The target is the CobW C-terminal domain-containing protein from Paracoccus methylarcula; the sequence used may be one domain of it. The binder is a minibinder of 71 residues, built from three helices. No one has measured binding here: every structure and every effect described below comes from a structure prediction model.

Target sequence: MPVPARGHVPTPAPHGQFASLLLTPDGLVDAEGLAQALAGDPDITRAKGFVPTRTGLALLHVVGHRNSVEAATGDHPVGVVCIGLKGRLDPARLNRAMSDAEAAVRPVS

Starting binder sequence: GEEEEEEELERYRTQLRLLLWWPKDDPDDPEETYEAAKELMEEAGGLSEEEREELERIFEEYAREIEEREQ

Predicted complex (target, then binder):
Amino acid sequence: MPVPARGHVPTPAPHGQFASLLLTPDGLVDAEGLAQALAGDPDITRAKGFVPTRTGLALLHVVGHRNSVEAATGDHPVGVVCIGLKGRLDPARLNRAMSDAEAAVRPVS
Amino acid sequence: GEEEEEEELERYRTQLRLLLWWPKDDPDDPEETYEAAKELMEEAGGLSEEEREELERIFEEYAREIEEREQ
């Protein structure tokens, strides 16, 4: 059933431009932890990308509050793009989310 | 230097490819995607013309795919 008129809040689309920010992993990533952190970020409308994990390359996908992680197939660029309103994406916070997800994977010496 | 410029191109190329990549089963928001890509292309204005043309080709492939969906 379509959402009534109250769901047509114009704020998300007509006020600003959307922008993106790329997060680049330096090593193995806790993909589920990263996806949850990004899904909890109020300034991201979508995030998507591919990160290395202990079990292989994983596809990370965030839309609103929903997130998913699954095994990737095929060749893909490595990284996660975050999408949101221009000026609202916080590089320091988003890069920290990636850093935290990398730290959550047990170190291999 | 040239090493920094090549790394910058690779970063923009990766960002653009990920931004424009969309699984067929998930809804795309072409308006949101188009705006984010245009912003990225403006940020990449410092790259050489040849490097910008590569990014523009990637974007044009996406635009063509969207027109195809509208048919």

The site on the target is mostly a set of strands with loops at their edges. It mixes two kinds of surface. One is hydrophobic, with Phe18, Leu22, Phe50, Val81 and Ile83. The other is positively charged, with Arg46, Lys48 and Lys86. The binder lays its first helix, the loop after it and its second helix across this surface.

Each round makes a few substitutions together in the template, the best design so far. If the prediction improves, the new version becomes the template; if not, the template stays as it is. Before reading each outcome, try to guess it from the contacts.

## Round 1: Positions 26, 32 and 36

The substitutions are aspartate 26 to leucine, in the loop after helix 1, and glutamate 32 to lysine and alanine 36 to leucine, both in helix 2. In the template, the binder's Asp26 hydrogen-bonds to the target's His61. Glu32 forms a salt bridge with the target's Arg46, a hydrogen bond to Thr45, and contacts with Phe18 and Ile83. Ala36 rests on the target's Phe18 and Ala19.

Predicted affinity is lower, so the template stands. Leu26 only grazes His61, and Lys32 keeps just Phe18. Leu36 adds Ile83 to its contacts, but the neighboring Glu35 and Glu39 lose some of theirs. A likely factor is charge: Lys32 puts a positive group where a negative one had faced Arg46.

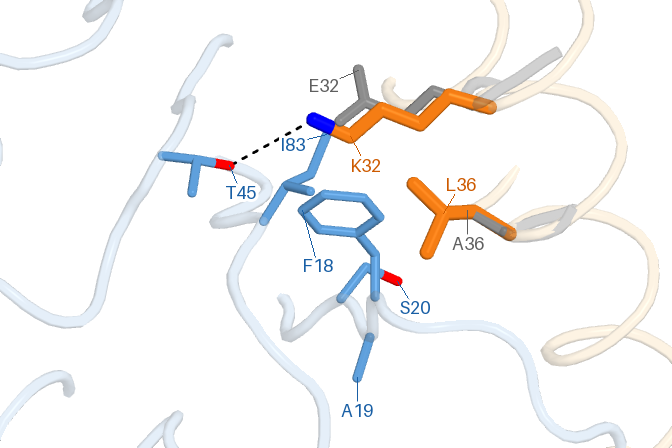
Alanine 36 to leucine and glutamate 32 to lysine, with the old side chains gray, the new ones orange and the target's Phe18, Ala19, Ser20, Thr45 and Ile83 blue. Dashes in these pictures mark polar contacts in a single prediction; only those that persist from model to model count as bonds in the text.

## Round 2: Positions 11 and 18

Both substitutions fall in helix 1: arginine 11 to glutamine and leucine 18 to glutamine. Arg11 makes only slight contact with the target's Leu22. Leu18 sits deep in the interface, against the target's Phe50, Pro77, Gly79 and Val81.

The variant scores below the template, which is kept. Gln18 still touches Phe50 and Val81, and its side chain hydrogen-bonds to the backbone of Pro77 and Gly79. Those new bonds do not rescue the prediction, perhaps because a polar side chain suits this largely hydrophobic pocket less well.

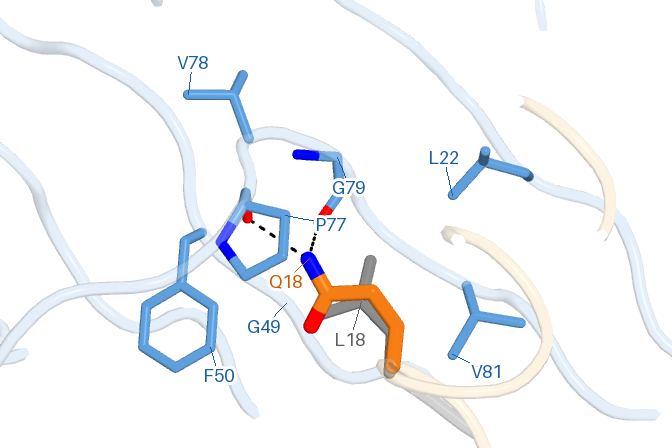
Leucine 18 to glutamine, beside the target's Leu22, Gly49, Phe50, Pro77, Val78, Gly79 and Val81.

## Round 3: Positions 35 and 36

Two neighbors in helix 2 change: glutamate 35 to serine and alanine 36 to glycine. Glu35 lies against the target's Phe18, and its side chain hydrogen-bonds to that residue's backbone. Ala36 covers Phe18 and Ala19.

This pair is expected to reduce affinity, and the template does not change. Ser35 keeps its contact with Phe18 and hydrogen-bonds to the backbone of both Gln17 and Phe18. Gly36, however, has little left to touch Phe18 with, and Glu32 and Glu39 each lose a contact. The lost methyl group at position 36 may matter, though the two substitutions cannot be separated.

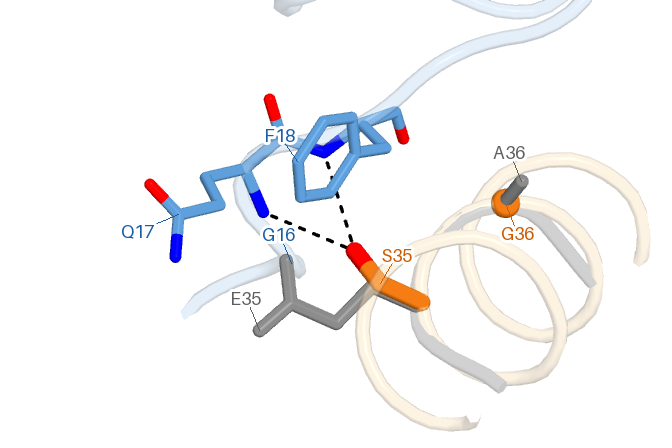
Glutamate 35 to serine and alanine 36 to glycine, near the target's Gly16, Gln17 and Phe18, with the old binder laid onto the new pose.

## Round 4: Positions 14 and 19

In helix 1, threonine 14 becomes aspartate and leucine 19 becomes glutamine. Thr14 rests on the target's Leu22. Leu19 presses its side chain on Ile83, while its backbone hydrogen-bonds to Lys48.

The variant comes out far behind in the prediction, and the template is retained. The model no longer places this binder reliably, so there are no new contacts to interpret. Both substitutions put polar or charged groups against hydrophobic target residues, which is a plausible cause.

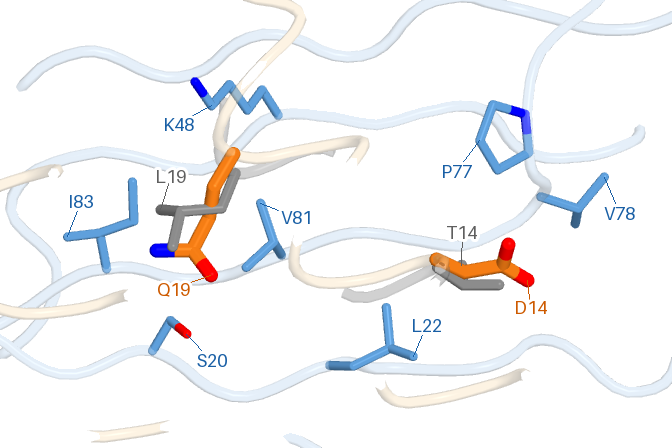
Leucine 19 to glutamine and threonine 14 to aspartate, laid onto the earlier design's pose near the target's Ser20, Leu22, Lys48, Pro77, Val78, Val81 and Ile83.

## Round 5: Positions 17 and 26

Arginine 17, in helix 1, becomes alanine, and aspartate 26, in the loop, becomes serine. Arg17 has only a faint contact with the target's Pro77. Asp26 hydrogen-bonds to the target's His61 and lies against it.

Predicted affinity is much lower, and the template carries on unchanged. Ser26 has no lasting contact with the target, and the whole binder shifts, costing Leu18 its hold on Pro77 and Glu32 its hold on Ile83. Serine is shorter than aspartate and uncharged, which may explain the lost link to His61.

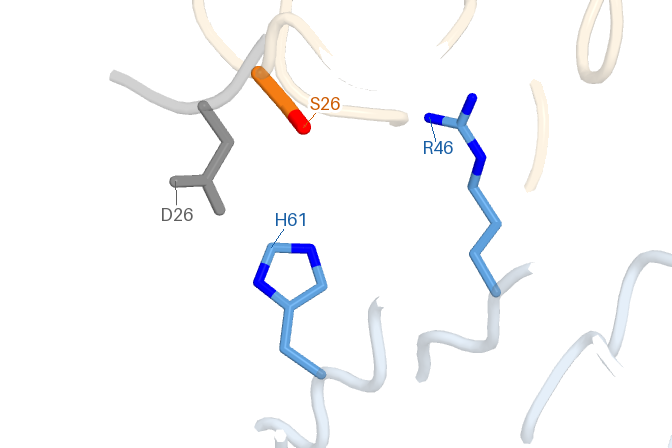
Aspartate 26 to serine, beside the target's Arg46 and His61.

## Round 6: Positions 18, 22 and 35

Three substitutions are made: leucine 18 to phenylalanine in helix 1, tryptophan 22 to serine in the loop, and glutamate 35 to aspartate in helix 2. Leu18 fills the pocket around Phe50 and Val81. Trp22 lies over the target's Arg46 and Lys48, and Glu35 holds the backbone of Phe18.

The result scores below the template, which stays in place. Phe18 of the binder keeps all of Leu18's contacts and adds Gly49. Asp35 also holds on, bonding to the backbone of Gln17 and Phe18. Ser22 merely brushes Lys48, and the pose moves, breaking Asp26's hydrogen bond to His61 and Glu32's salt bridge with Arg46. The larger ring at position 18 may be part of what pushes the binder over.

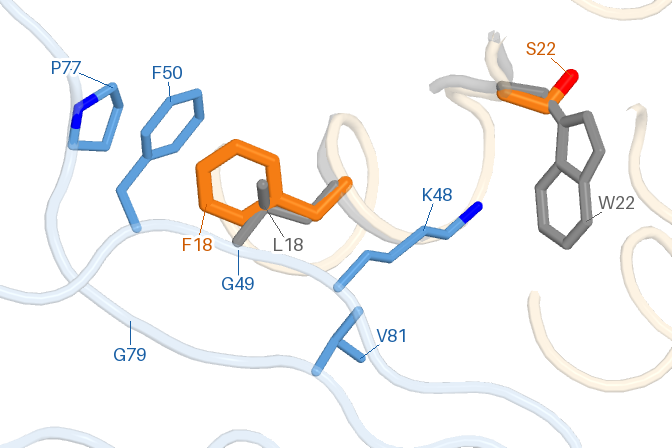
Leucine 18 to phenylalanine and tryptophan 22 to serine, near the target's Lys48, Gly49, Phe50, Pro77, Gly79 and Val81, with the old binder laid onto the new pose.

## Round 7: Positions 18 and 20

Leucine 18 becomes arginine and leucine 20 becomes glutamate, both in helix 1. Leu18 is the pocket residue already described. Leu20 has only marginal contact with the target's Lys48.

The prediction puts this variant far below the template, so neither substitution is kept. The binder again has no dependable placement. A charged arginine in place of leucine, against Phe50 and Val81, is the likelier problem, but Glu20 cannot be cleared.

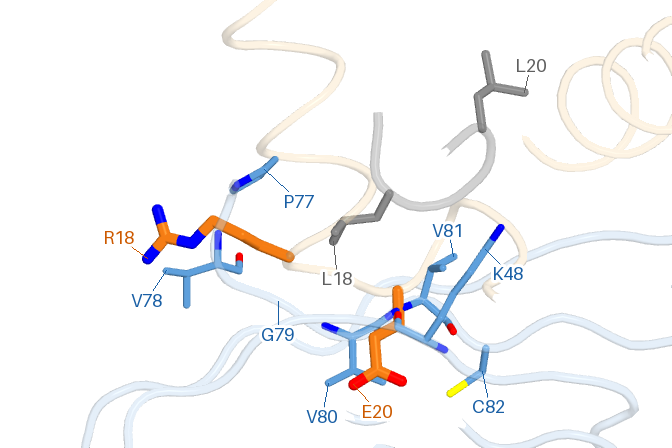
Leucine 18 to arginine and leucine 20 to glutamate, laid onto the earlier design's pose near the target's Lys48, Pro77, Val78, Gly79, Val80, Val81 and Cys82.

## Round 8: Positions 14 and 18

Threonine 14 becomes arginine and leucine 18 becomes phenylalanine, again in helix 1. Thr14 touches the target's Leu22, and Leu18 occupies its pocket.

This version is expected to lower affinity, and the template remains. Arg14 reaches the backbone of the target's Val78 with a hydrogen bond. The new Phe18 meets Leu22, Pro77, Val78, Gly79 and Val81, but no longer Phe50. As the pose shifts, the backbones of Leu19 and Trp21 both lose their hydrogen bonds to Lys48. Both new side chains are larger than the old ones, which may account for the shift.

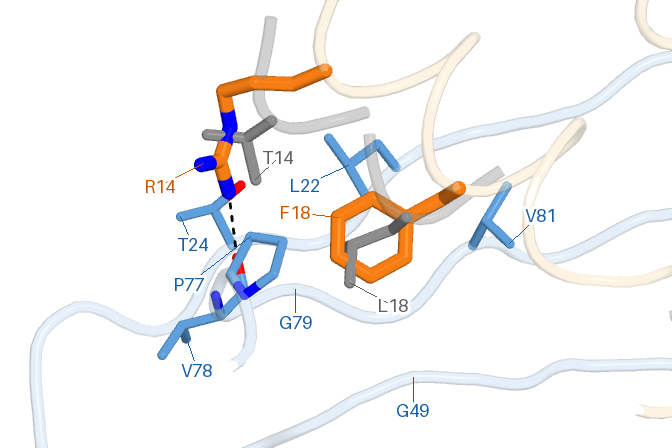
Leucine 18 to phenylalanine and threonine 14 to arginine, near the target's Leu22, Thr24, Gly49, Pro77, Val78, Gly79 and Val81.

## Round 9: Positions 18, 19 and 22

Helix 1 takes leucine 18 to tyrosine and leucine 19 to glutamate, while the loop takes tryptophan 22 to aspartate. Leu18 and Leu19 meet the target's hydrophobic residues, and Trp22 covers Arg46 and Lys48.

It comes out well behind the template, which is unchanged. No trustworthy pose emerges. Glu19 would set a charge beside Ile83, a reasonable suspect, but with three substitutions the cause stays open.

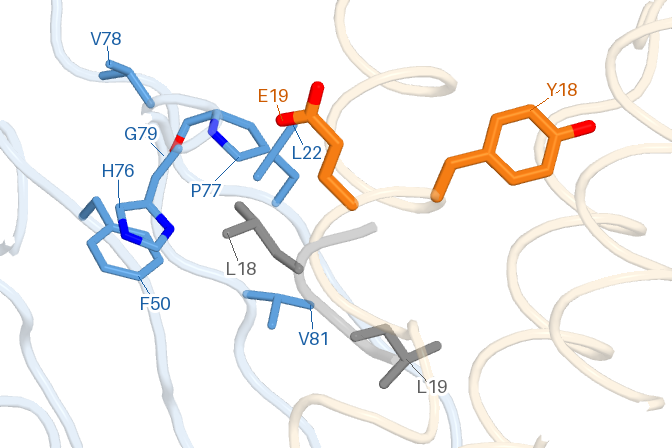
Leucine 18 to tyrosine and leucine 19 to glutamate, laid onto the earlier design's pose near the target's Leu22, Phe50, His76, Pro77, Val78, Gly79 and Val81.

## Round 10: Positions 15, 22 and 33

The substitutions are glutamine 15 to histidine in helix 1, tryptophan 22 to aspartate in the loop, and threonine 33 to isoleucine in helix 2. Gln15 hydrogen-bonds to Ser20 of the target, including its backbone, and rests on Leu22. Trp22 lies over Arg46 and Lys48. Thr33 has no lasting contact.

Predicted affinity is higher, and all three substitutions enter the template. His15 keeps a hydrogen bond to Ser20 and spreads over Leu21, Leu22 and Val81. Asp22 makes no steady contact, and Ile33 just reaches Lys48 and Ile83. Nearby, Leu19 gains Val81 and Pro23 gains Lys48. There are costs too: Asp26 loses its hydrogen bond to His61, and Asp25 ends up near the target's Glu70, which carries the same charge. Histidine's aromatic ring, which can both cover hydrophobic residues and hydrogen-bond, may help, but the gain belongs to the set.

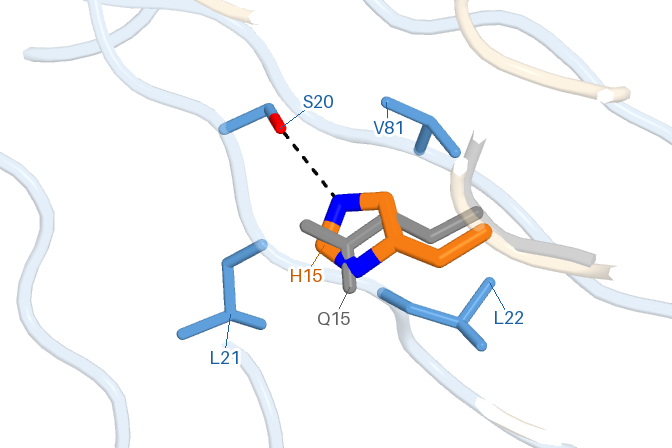
Glutamine 15 to histidine, near the target's Ser20, Leu21, Leu22 and Val81.

## Round 11: Positions 23 and 30

Proline 23, in the loop, becomes valine, and proline 30, at the start of helix 2, becomes alanine. Pro23 sits against the target's Lys48 and His61. Pro30 touches nothing steadily.

The variant scores far below the template, which is kept. Val23 loses both of its partners, Trp21's backbone loses its bond to Lys48, and Asp26 comes away from His61. Asp29 gains a salt bridge with Arg46, yet that does not make up the difference. Replacing prolines may let the loop settle differently, though the contacts alone do not prove it.

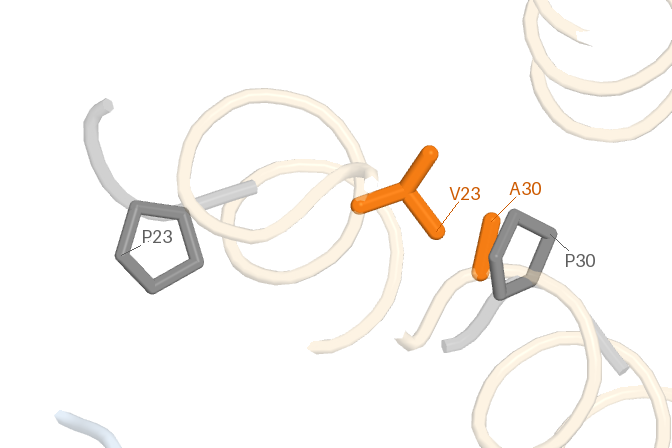
Proline 23 to valine and proline 30 to alanine, with the old binder laid onto the new pose and no target residue close enough to be drawn.

## Round 12: Positions 21, 23 and 32

Tryptophan 21 becomes isoleucine and proline 23 becomes serine, both in the loop, and glutamate 32 in helix 2 becomes lysine. Trp21 covers the target's Phe50 and Leu59, and its backbone bonds to Lys48. Pro23 holds Lys48 and His61, while Glu32 now touches only Phe18.

The set is expected to reduce affinity sharply, so the template stays. Ile21 moves to Pro77, Ser23 has no stable partner, and Lys32 touches Phe18 and Thr45. Asp22 does pick up a salt bridge with Arg46. Isoleucine is smaller than tryptophan and lacks its aromatic surface, which could explain the loss of Phe50 and Leu59.

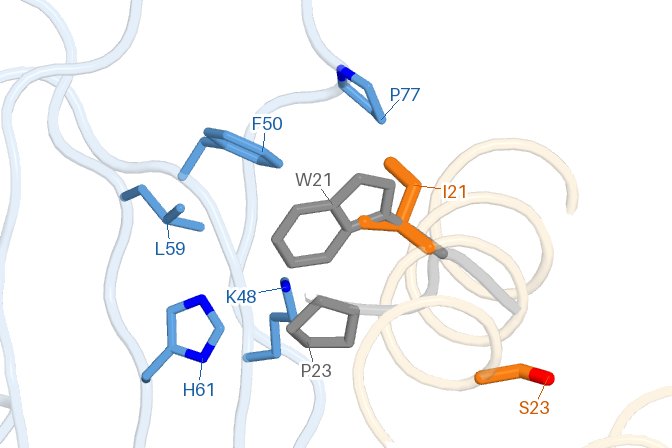
Tryptophan 21 to isoleucine and proline 23 to serine, near the target's Lys48, Phe50, Leu59, His61 and Pro77.

## Round 13: Positions 21, 28 and 36

In the loop, tryptophan 21 becomes aspartate and aspartate 28 becomes asparagine; in helix 2, alanine 36 becomes tryptophan. Trp21 has the role just described. Asp28 makes salt bridges with the target's Arg46 and Lys48. Ala36 lies on Phe18 and Ala19, and its backbone bonds to that of Phe18.

Predicted affinity falls a long way, and the template is untouched. The model finds no reliable pose. Asparagine carries no charge to pair with Arg46 and Lys48, and tryptophan is far bulkier than alanine; either could contribute, as could the loss of Trp21.

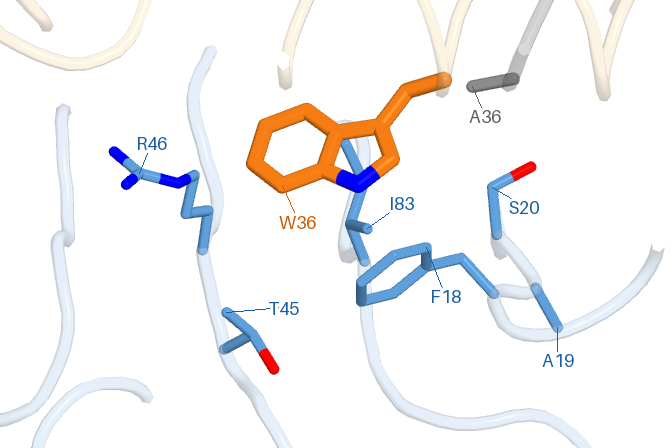
Alanine 36 to tryptophan, near the target's Phe18, Ala19, Ser20, Thr45, Arg46 and Ile83.

## Round 14: Positions 35 and 59

Glutamate 35, in helix 2, becomes glutamine, and phenylalanine 59, in helix 3, becomes tyrosine. Glu35 contacts the target's Phe18 and bonds to its backbone through the side chain. Phe59 has no lasting contact.

This pair comes out ahead in the prediction and becomes the new template. Gln35 keeps the bond to Phe18's backbone and adds contact with Gln17. Tyr59 now meets the target's Pro2, as does Glu60, while Lys38 and Met41 reach Met1. Ala36 loses its side-chain contact with Phe18. Glutamine keeps glutamate's length without its charge, which may suit this uncharged spot; the share owed to Tyr59 is unknown.

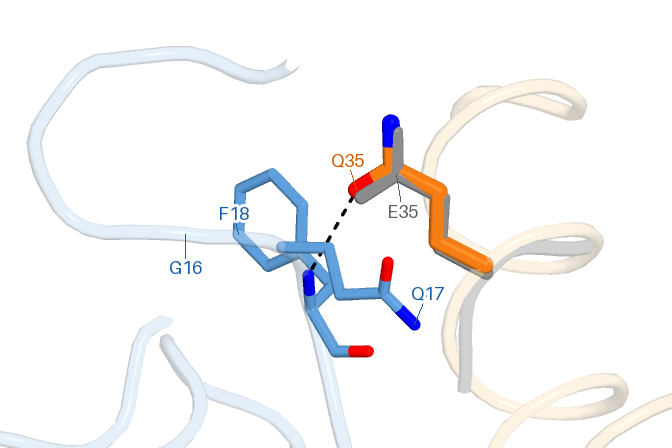
Glutamate 35 to glutamine, near the target's Gly16, Gln17 and Phe18.

## Round 15: Positions 2 and 23

Glutamate 2, near the start of helix 1, becomes proline, and proline 23 becomes alanine. Glu2 is away from the target. Pro23 still rests on Lys48 and His61.

The variant falls far below the template, which remains. Ala23 touches nothing steadily, the pose shifts, and the backbones of Leu19 and Trp21 lose their bonds to Lys48. Asp26 also gives up a salt bridge with Arg66. Alanine's smaller side chain may be too short to keep Pro23's contacts.

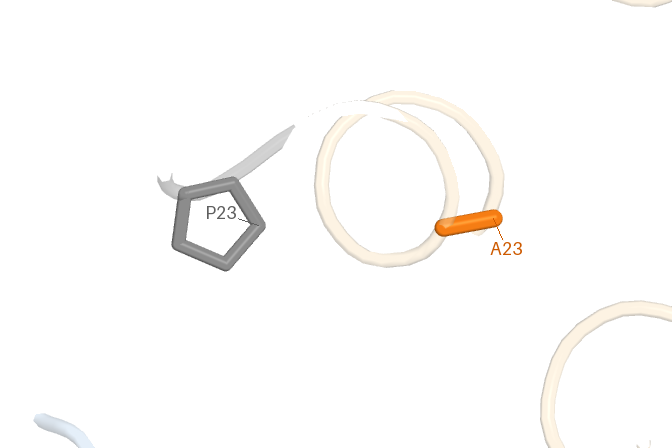
Proline 23 to alanine, with the old binder laid onto the new pose and no target residue close enough to be drawn.

## Round 16: Positions 17, 32 and 49

Arginine 17 becomes leucine in helix 1, glutamate 32 becomes methionine in helix 2, and glutamate 49 becomes proline in helix 3. Arg17 grazes Pro77, Glu32 lies on Phe18, and Glu49 is clear of the target.

The prediction is much worse for this set, and none of it is kept. Locally, contact grows: Leu17 settles on Pro77, and Met32 meets Phe18, Thr45, Arg46 and Ile83. Yet the pose shifts, Pro23 loses Lys48 and His61, and Asp26's backbone loses its bond to Arg46. The local contacts do not explain the size of the drop.

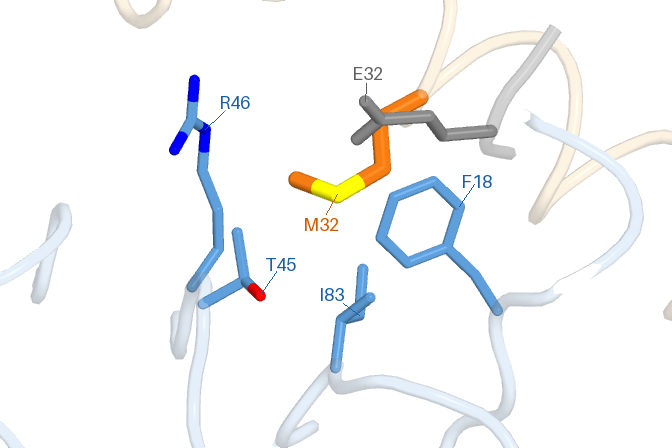
Glutamate 32 to methionine, near the target's Phe18, Thr45, Arg46 and Ile83.

## Round 17: Positions 11 and 29

Arginine 11, in helix 1, becomes aspartate, and aspartate 29, in the loop, becomes alanine. In the current template Arg11 lies on the target's Leu22 and hydrogen-bonds to Thr24. Asp29 has no steady contact.

Affinity is predicted to be far lower, so the template survives. Asp11 hardly reaches Leu22, and Ala29 only skims Arg46. With the pose shifted, Asp26 loses its salt bridge with Arg66 and Asp28 its contact with Arg46. Aspartate is much shorter than arginine, which fits the loss at Thr24.

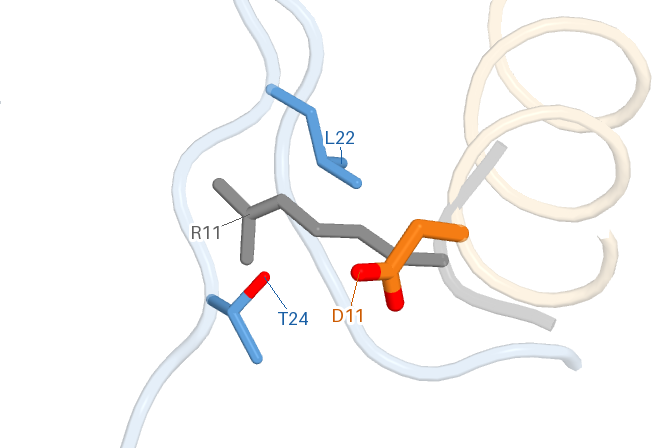
Arginine 11 to aspartate, near the target's Leu22 and Thr24.

## What this target wants from a binder

The best design overall is the template from round 14, which carries histidine 15, aspartate 22, isoleucine 33, glutamine 35 and tyrosine 59. Its predicted affinity is far higher than that of the starting binder.

Final binder sequence: GEEEEEEELERYRTHLRLLLWDPKDDPDDPEEIYQAAKELMEEAGGLSEEEREELERIYEEYAREIEEREQ

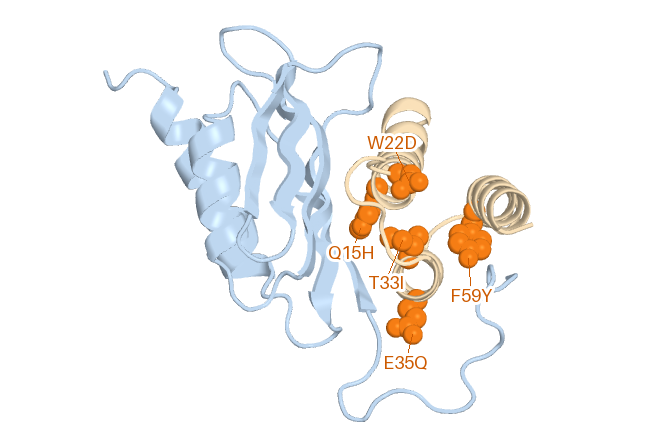
The whole final complex, with the target pale blue, the binder pale orange and the side chains that differ from the start shown as orange spheres.

Every round combined substitutions, so these lessons are what the predictions favor, not isolated effects. In helix 1, they favor leucine at 18, against Phe50, Pro77, Gly79 and Val81: glutamine, arginine, tyrosine and phenylalanine all came with lower predictions, even where phenylalanine kept every contact. Leucine 19 belongs beside Val81 and Ile83, where both polar replacements coincided with a lost pose. Histidine 15 suits the mixed patch of Ser20, Leu21 and Leu22, and a long arginine 11 can reach Thr24.

In the loop, tryptophan 21 covers Phe50 and Leu59, and proline 23 holds Lys48 and His61; every replacement at either position came with a steep predicted loss. Aspartates 26 and 28 supply negative charge for Arg46, Lys48 and Arg66. Position 22 is more open, since aspartate appears in both a losing set and a winning one.

In helix 2, a small alanine at 36 fits beside Phe18 and Ala19, with glycine, leucine and tryptophan all faring worse in their sets. Glutamine 35 pairs well with the backbone of Phe18, and glutamate 39 answers Lys86. Glutamate is the better-supported choice at 32, as neither lysine nor methionine helped.

What to avoid follows from this: polar or charged groups in the leucine pocket, bulk at position 36, and changes to the loop that loosen its grip on Lys48. More contact is not enough by itself, because several variants gained contacts locally and still scored lower once the whole binder moved.